# Designing a minibinder against the SMARCAL1 helicase ATP-binding domain

A tryptophan at the end of a helix offers a binder both a broad aromatic ring and a backbone available for hydrogen bonding. One marks this site on the helicase ATP-binding domain of human SMARCAL1 (SWI/SNF-related matrix-associated actin-dependent regulator of chromatin subfamily A-like protein 1).

Target sequence: NFAIAKGGRLLLADDMGLGKTIQAICIAAFYRKEWPLLVVVPSSVRFTWEQAFLRWLPSLSPDCINVVVTGKDRLTAGLINIVSFDLLSKLEKQLKTPFKVVIIDESHFLKNSRTARCRAAMPVLKVAKRVILLSGTPAMSRPAELYTQIIAVKPT

Starting minibinder, 81 residues: SEDEEFFERLAQNVIRYLESQFSEIRELKAAGASKEKIDRMFRALRNLLAVFSAIAKAENQLDLKERVKDVFEKEADELAN

Predicted starting complex, target first:
């Protein structure tokens, strides 16, 4: 279990898979008064995350969840906004609107600081107050790749 | 209050999940699943308890914290024997 920052900036680097999504949802819900929430995930699991939020947050209306599926969608249309890494890069101009609470699933996608994904994500993470990073493969991380994720969760 | 109702419902979801997952662990153990798989599932549930406990403590919801902890400990004891 790898929680390295107090105050809502942390990396969930455990390879326990099953519970990381639930843990992230619980932590984000603790800060729910600071929403809208941004959730950045691989494209293939956007709707899995939608269902997880509906399952785990009592009284949450499906209308509160914005699953971004095209480059024409708004990142801030919902209380909970779920976007892929690739679409986040495409919607970069909308990131001038700050999100205080951010979840990044599969944060090892940020391991190369020169990618469009990392360039789009890092400014978001620097201005966010709460940052929850989930990594599915911490045992395979090189030191340089881990360093990028550590820098992303450092207090600013 | 609205916050107390929210955390009460969240605690109930955590309890139902713990009960369901411990039931799954017992079934897999009986079916011969590896000790490594069983241990990973158990650790995931312990981590969830830790996260919820920290949140409940921070929100001064100590009754909910103890309620979820009691369920976890009961289930963990039953799994051990």
């Amino acid at each position: 279990n790898f929680a390295i920052a107090k105050g809502g900036r942390l990396l969930l680097a455990d390879d326990m898979g099953l519970g990381k999504t639930i843990q992230a949802i619980c932590i984000a819900a603790f800060y729910r008064k600071e929403w809208p929430l941004l959730v950045v995930v691989p494209s293939s699991v956007r709707f899995t995350w939608e269902q997880a939020f509906l399952r785990w947050l009592p009284s949450l209306s499906p209308d509160c969840i914005n699953v971004v599926v095209t480059g024409k969608d708004r990142l801030t249309a919902g209380l909970i906004n779920i976007v892929s890494f690739d679409l986040l890069s495409k919607l970069e101009k909308q990131l001038k609107t700050p999100f205080k609470v951010v979840i990044i699933d599969e944060s090892h996608f940020l391991k190369n600081s020169r990618t469009a994904r990392c360039r789009a994500a890092m400014p978001v993470l620097k201005v966010a107050k709460r940052v929850i990073l989930l990594s599915g493969t911490p045992a395979m991380s090189r030191p340089a790749e881990l360093y990028t994720q550590i820098i992303a969760v450092k207090p600013t | 209050s609205e916050d107390e109702e929210f955390f009460e419902r969240l605690a109930q979801n955590v309890i139902r999940y713990l009960e369901s997952q411990f039931s799954e662990i017992r079934e897999l153990k009986a079916a011969g699943a590896s000790k490594e798989k069983i241990d990973r599932m158990f650790r995931a549930l312990r981590n969830l308890l830790a996260v919820f406990s920290a949140i409940a403590k921070a929100e001064n919801q100590l009754d909910l914290k103890e309620r979820v902890k009691d369920v976890f400990e009961k289930e963990a004891d039953e799994l051990a024997n």

At the start, Asn13 and Tyr17 in the binder's first helix meet this tryptophan, target Trp56, while binder Phe6 lies against target Ala29 and Arg32. The binder's second helix covers target Ile22, Gln23, Cys26, Ile27 and Phe30. Each candidate adds substitutions to the current lead, the best design so far. All structures and changes in binding are predictions, with no measurement behind them.

Candidate 1. N13S + I55V + V68A is predicted to bind slightly better and becomes the current lead. Binder Ser13 stays against target Trp56 but lacks the asparagine's hydrogen bond to its backbone, and binder Arg9 loses its bond to target Ser59. Binder Val55 keeps target Phe30 and releases Cys26, which binder Leu10 now reaches. Position 68, in the third helix, makes no lasting target contact. These exchanges do not clearly explain the small gain.

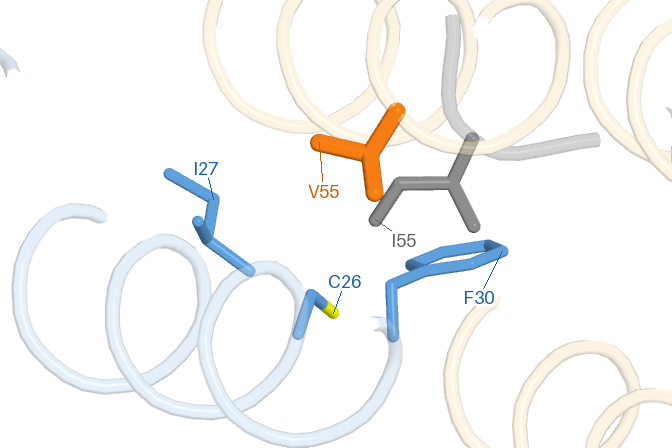
Binder I55V, with the old side chain in gray, the new one in orange, and target Cys26, Ile27 and Phe30 in blue. The close-ups each come from a single predicted structure, whose polar contacts are dashed; the text counts only contacts that most of the models share.

Candidate 2. F6R + F7L + Y17L is predicted to bind far worse and is set aside. In the lead, binder Phe6 rests against target Ala29, Arg32 and Leu57, Phe7 grazes target Ala29 and Phe30, and Tyr17 meets target Trp56. With these rings gone from the first helix, the binder cannot be placed reliably, and the blame cannot be apportioned from this candidate alone.

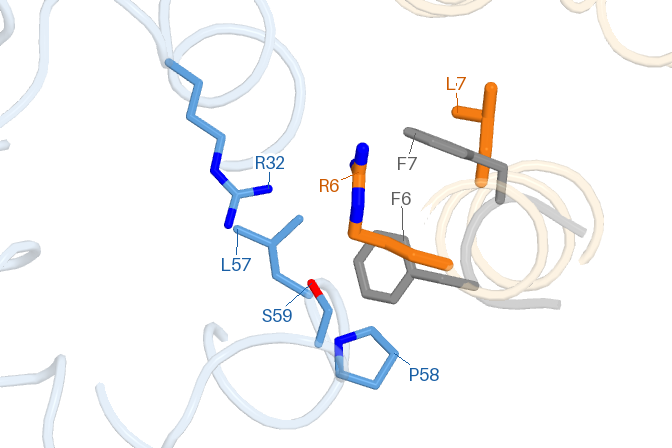
F6R + F7L near target Arg32, Leu57, Pro58 and Ser59, with the old binder overlaid on the new pose.

Candidate 3. F6R alone is computed to be unfavorable, so the lead stands. A flexible, charged side chain replaces the ring beside target Ala29, Arg32 and Leu57, and the binding mode becomes uncertain. Arginine probably covers this nonpolar patch poorly, and target Arg32 may also repel it.

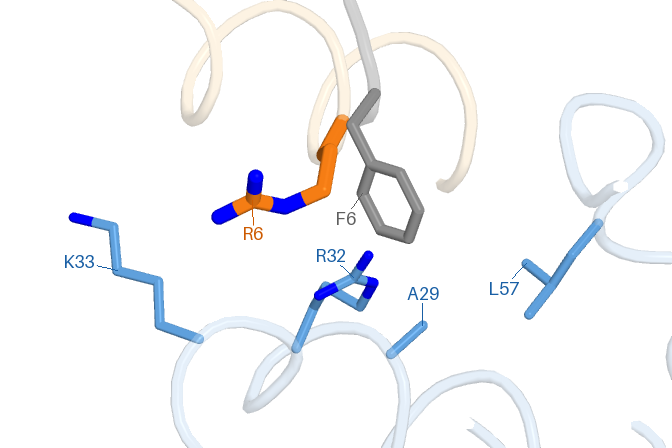
F6R beside target Ala29, Arg32, Lys33 and Leu57.

Candidate 4. Y17L alone is predicted to impair binding greatly and is dropped. Binder Tyr17 lies against target Trp56, whereas the leucine variant has no dependable placement. Since leucine is also hydrophobic, the result suggests that this position needs something more, such as tyrosine's reach, flat ring or hydroxyl.

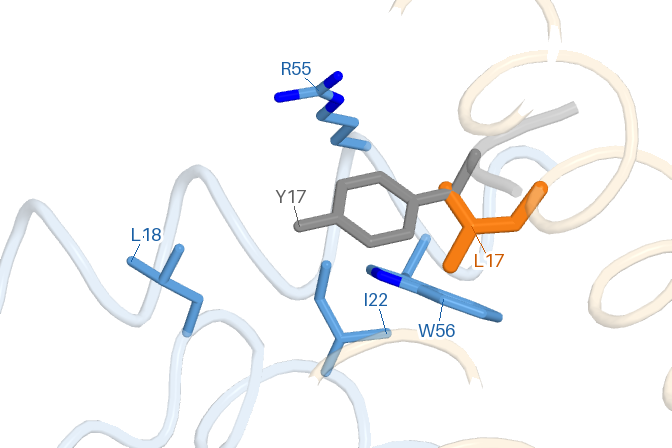
Y17L with target Leu18, Ile22, Arg55 and Trp56.

Candidate 5. L10A is less likely to bind, by the model, and leucine is retained. Binder Leu10 sits on the first helix between Phe6 and Ser13, touching target Cys26. Trimming it to a methyl group plausibly leaves a gap in the interface, although the resulting complex is too uncertain to show this.

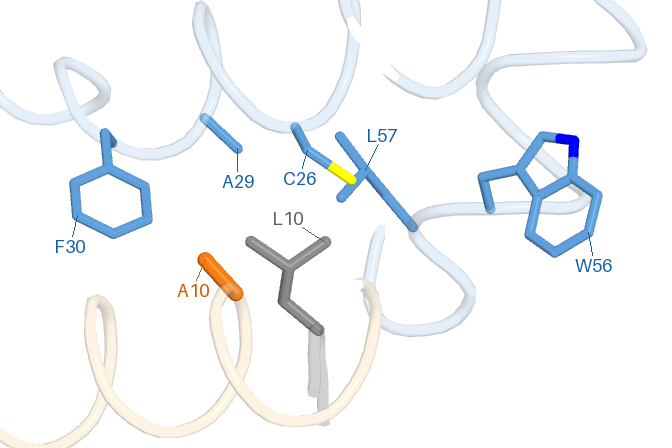
L10A among target Cys26, Ala29, Phe30, Trp56 and Leu57.

Candidate 6. F6Q + L10V + V55F is computed to be strongly unfavorable and is discarded. The binder loses its ring at position 6, shortens the side chain facing target Cys26, and enlarges the one facing target Phe30. No reliable arrangement emerges. Gaps along the first helix and crowding along the second could both contribute.

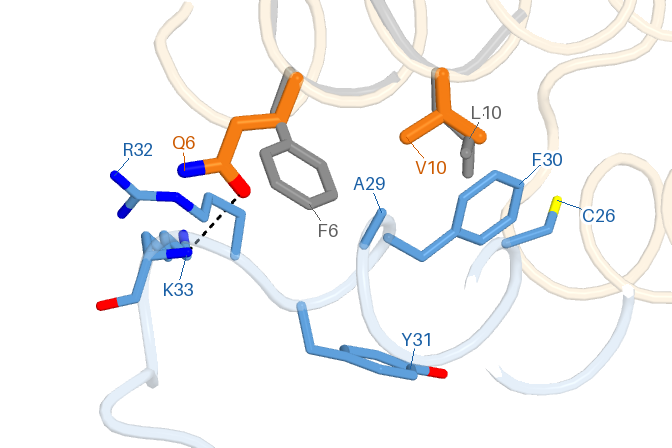
F6Q + L10V near target Cys26, Ala29, Phe30 and Arg32, with the old binder superimposed on the new pose.

Candidate 7. E2Y + N47K + V51N is predicted to bind worse, leaving the lead unchanged. Binder Tyr2 leans on target Arg32, and Lys47 forms a salt bridge to target Asp14 in place of a hydrogen bond. Binder Asn51 hydrogen-bonds to target Gln23 but loses valine's contact with Ile27, while binder Leu48 parts from target Ile22. The added interactions may not repay the loss of hydrophobic contact, since polar groups must shed water to enter an interface.

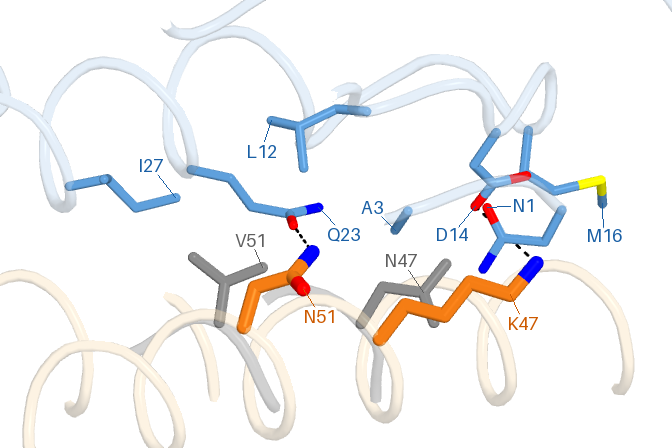
V51N + N47K with target Asn1, Asp14, Gln23 and Ile27.

Candidate 8. S13N + E27R + V55I is predicted to leave binding about the same and is not adopted. Restoring binder Asn13 recovers the hydrogen bond to the backbone of target Trp56, and restored Ile55 touches target Ile4, Cys26 and Phe30. Binder position 27 stays clear of the target. A fuller set of contacts evidently need not improve the prediction.

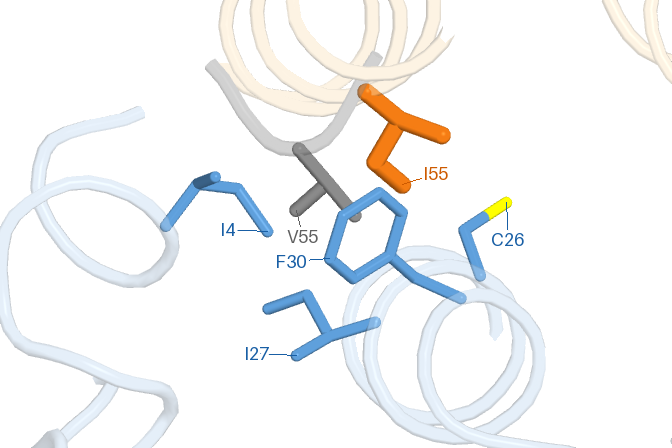
V55I beside target Ile4, Cys26, Ile27 and Phe30.

Candidate 9. With Y17L + V55W + A56I, the design is far less likely to bind, by the model, and the lead stays. The binder finds no trustworthy position. Y17L, which removes the ring beside target Trp56, is already very costly alone. Little can therefore be inferred about the tryptophan introduced opposite target Phe30, or about binder position 56, previously out of contact.

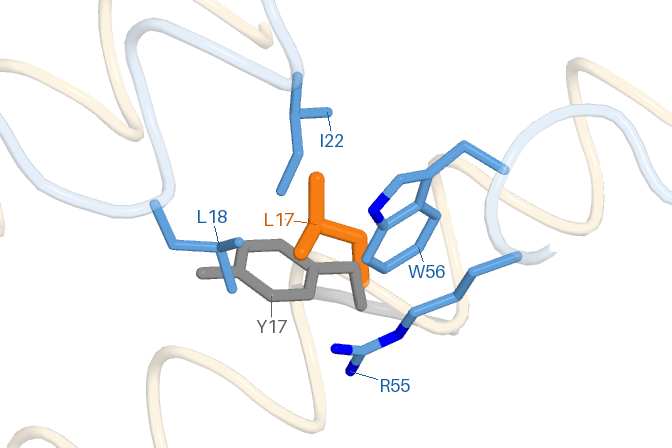
Y17L near target Leu18, Ile22, Arg55 and Trp56.

Candidate 10. S13L + N47V + A56W is predicted to impair binding severely and is rejected. In the lead, binder Ser13 adjoins target Trp56, Asn47 hydrogen-bonds to target Asp14, and Ala56 has no regular target partner. Valine's side chain cannot make that bond, and leucine or tryptophan may crowd its neighbors, but the complex is too poorly defined to identify the cause.

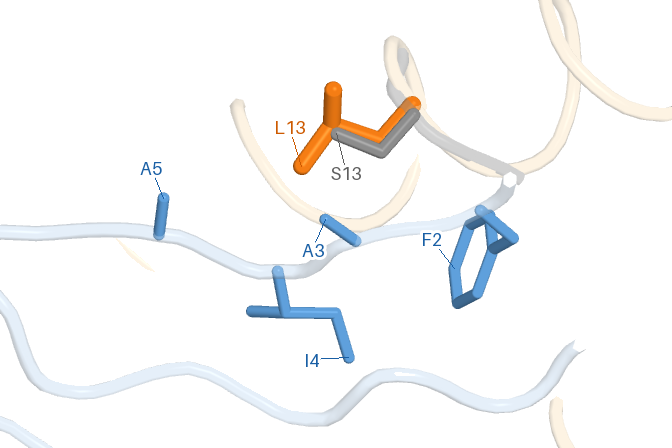
S13L with target Phe2, Ala3, Ile4 and Ala5, the old binder being laid over the new pose.

Candidate 11. R9G + A58G is predicted to improve binding and becomes the current lead. Binder Arg9 only brushes target Ser59, and Ala58 has no persistent contact. Their replacements also touch lightly, Gly9 at target Trp56 and Pro58, and Gly58 at target Phe30. Elsewhere, binder Leu10 gains target Leu57 and Ser13 hydrogen-bonds to the backbone of target Arg55, while Asn47 loses its bond to target Asp14. Glycine usually destabilizes helices, but here the smaller residues may let the binder settle closer.

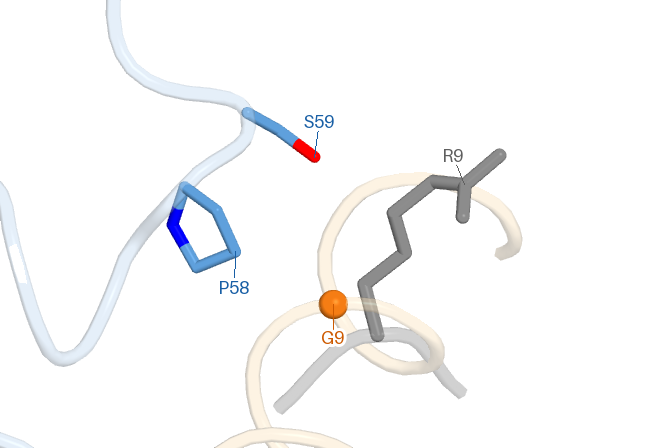
R9G beside target Pro58 and Ser59.

Candidate 12. S13N + Y17R + E27R is computed to be highly unfavorable and goes no further. Binder Asn13 keeps serine's contacts, and Arg27 remains away from the target. Binder Arg17 still meets target Trp56, adding contact with Ile22 and a hydrogen bond to the Leu18 backbone. These contacts do not explain the loss. Because candidate 8 tolerates the other two substitutions, Y17R is the likeliest cause, although the lead has since changed.

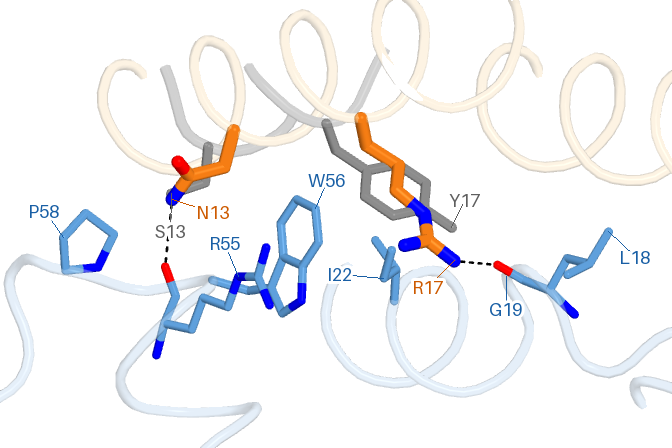
Y17R + S13N with target Leu18, Ile22, Arg55 and Trp56.

Candidate 13. F7W is predicted to bind far better and is carried forward. Binder Phe7 only skims target Ala29, whereas Trp7 lies against both Ala29 and Phe30. As the sole substitution, it earns the credit. The larger indole ring probably spans a gap between the first helix and this nonpolar patch.

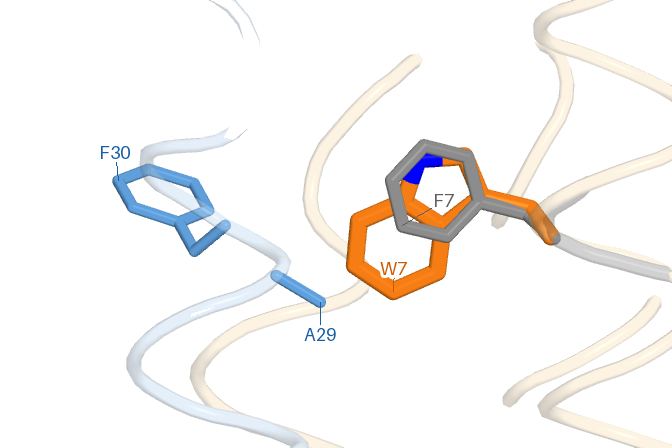
F7W beside target Ala29 and Phe30.

Candidate 14. A44S + L49H is computed to be roughly neutral, and the lead is kept. On the second helix, position 44 trades alanine's contact with target Leu18 for a serine hydrogen bond to target Asp15. Binder Tyr17 picks up target Leu18, and position 49 stays outside the interface. The gains and losses may simply cancel.

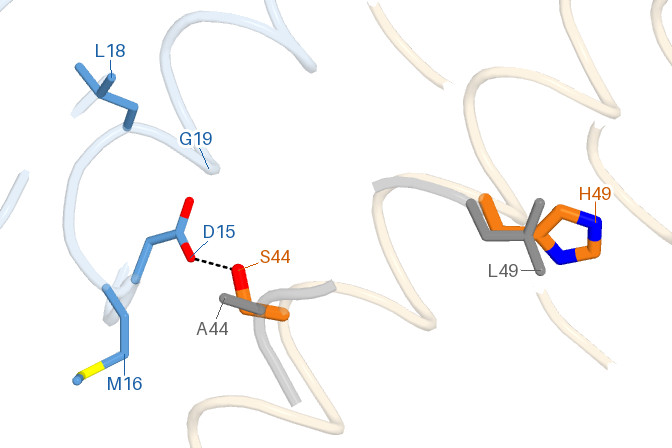
A44S + L49H with target Asp15, Met16, Leu18 and Gly19.

Candidate 15. A44S + E59K + N60G is more likely to bind, by the model, and becomes the current lead. Binder Ser44 again gives up target Leu18, this time hydrogen-bonding to the backbone of target Gly19. Where binder Glu59 has no stable contact, Lys59 lies along target Phe30 and bonds to its backbone, a role that suits a long hydrocarbon chain tipped with an amine. Binder position 60, in a loop, remains out of contact. E59K is a plausible source of the gain, but it is not tested alone.

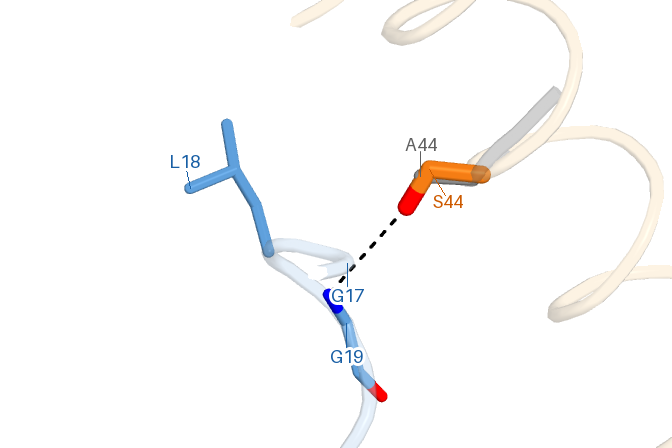
A44S beside target Gly17, Leu18 and Gly19.

Candidate 16. Y17F + Q21V + V55W is predicted to bind much worse and is not retained. Binder Phe17 keeps target Trp56 and adds Gly19 and Ile22, binder Val21 newly grazes target Leu18, and binder Trp55 meets target Cys26 and Phe30 as valine does. However, binder Trp7 loses target Ala29, Ser13 its bond to target Arg55, and Val51 its contact with target Gln23. Bulk at binder position 55 may displace the helices, though the missing tyrosine hydroxyl could also matter.

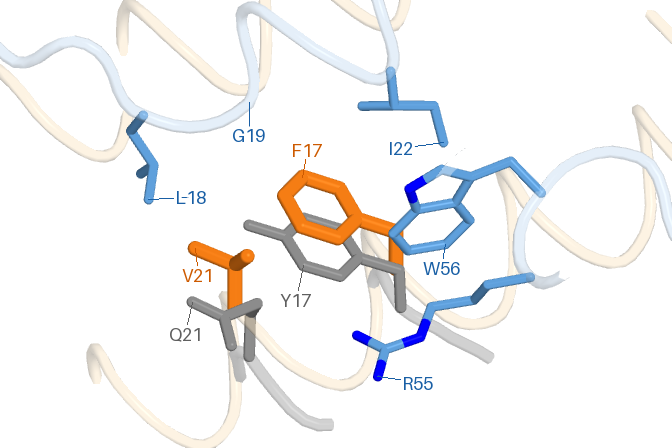
Y17F + Q21V with target Leu18, Gly19, Ile22 and Trp56.

Candidate 17. F6Y + S44T is computed to be very unfavorable, so the lead stands. Binder Tyr6 retains phenylalanine's partners and adds target Leu60. Binder Thr44 exchanges the bond to target Gly19 for one to Asp15 and touches Leu18. The contacts offer no clear reason for so large a loss. Burying the tyrosine hydroxyl may be costly, but the substitutions cannot be separated.

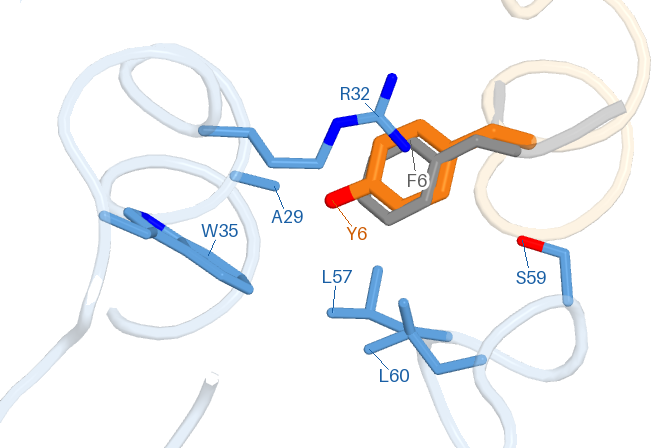
F6Y among target Ala29, Arg32, Leu57 and Leu60.

The best design overall is candidate 15, which carries F7W + R9G + N13S + A44S + I55V + A58G + E59K + N60G + V68A. It is predicted to bind far better than the starting design, and its interface is modelled with confidence.

Final sequence: SEDEEFWEGLAQSVIRYLESQFSEIRELKAAGASKEKIDRMFRSLRNLLAVFSAVAKGKGQLDLKERAKDVFEKEADELAN

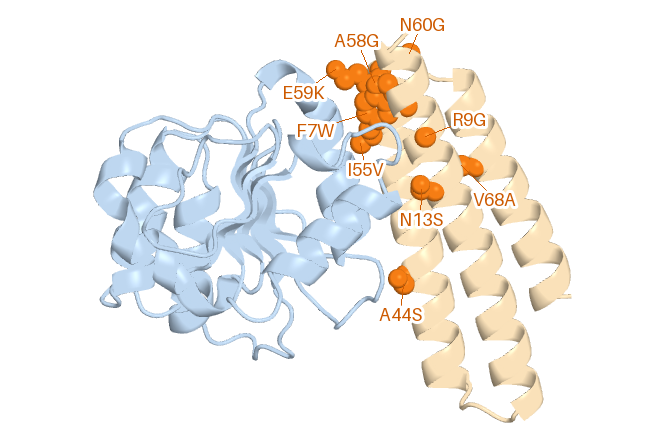
The whole final complex, with the target in pale blue, the binder in pale orange, and side chains that differ from the start as orange spheres.

Against this target, the predictions favor a first helix with large hydrophobic side chains: Phe6 against target Ala29, Arg32 and Leu57, Trp7 against target Ala29 and Phe30, Leu10 against target Cys26 and Leu57, and Tyr17 against target Trp56. Single substitutions support each of these choices. A small polar residue at binder position 13 can bond to the backbone of target Arg55 and Trp56, while binder Glu2 and Asp3 form salt bridges with target Arg32.

On the second helix, where the evidence comes from combined substitutions, the predictions favor aliphatic residues at positions 48, 51 and 55, covering the target helix from Ile22 to Phe30. Binder Ser44 and Lys59 flank them with hydrogen bonds to the target backbone. The changes to avoid are replacing binder Phe6 or Tyr17 and shortening Leu10. With less certainty, the same applies to a polar residue at binder position 51 and a bulky ring at position 55.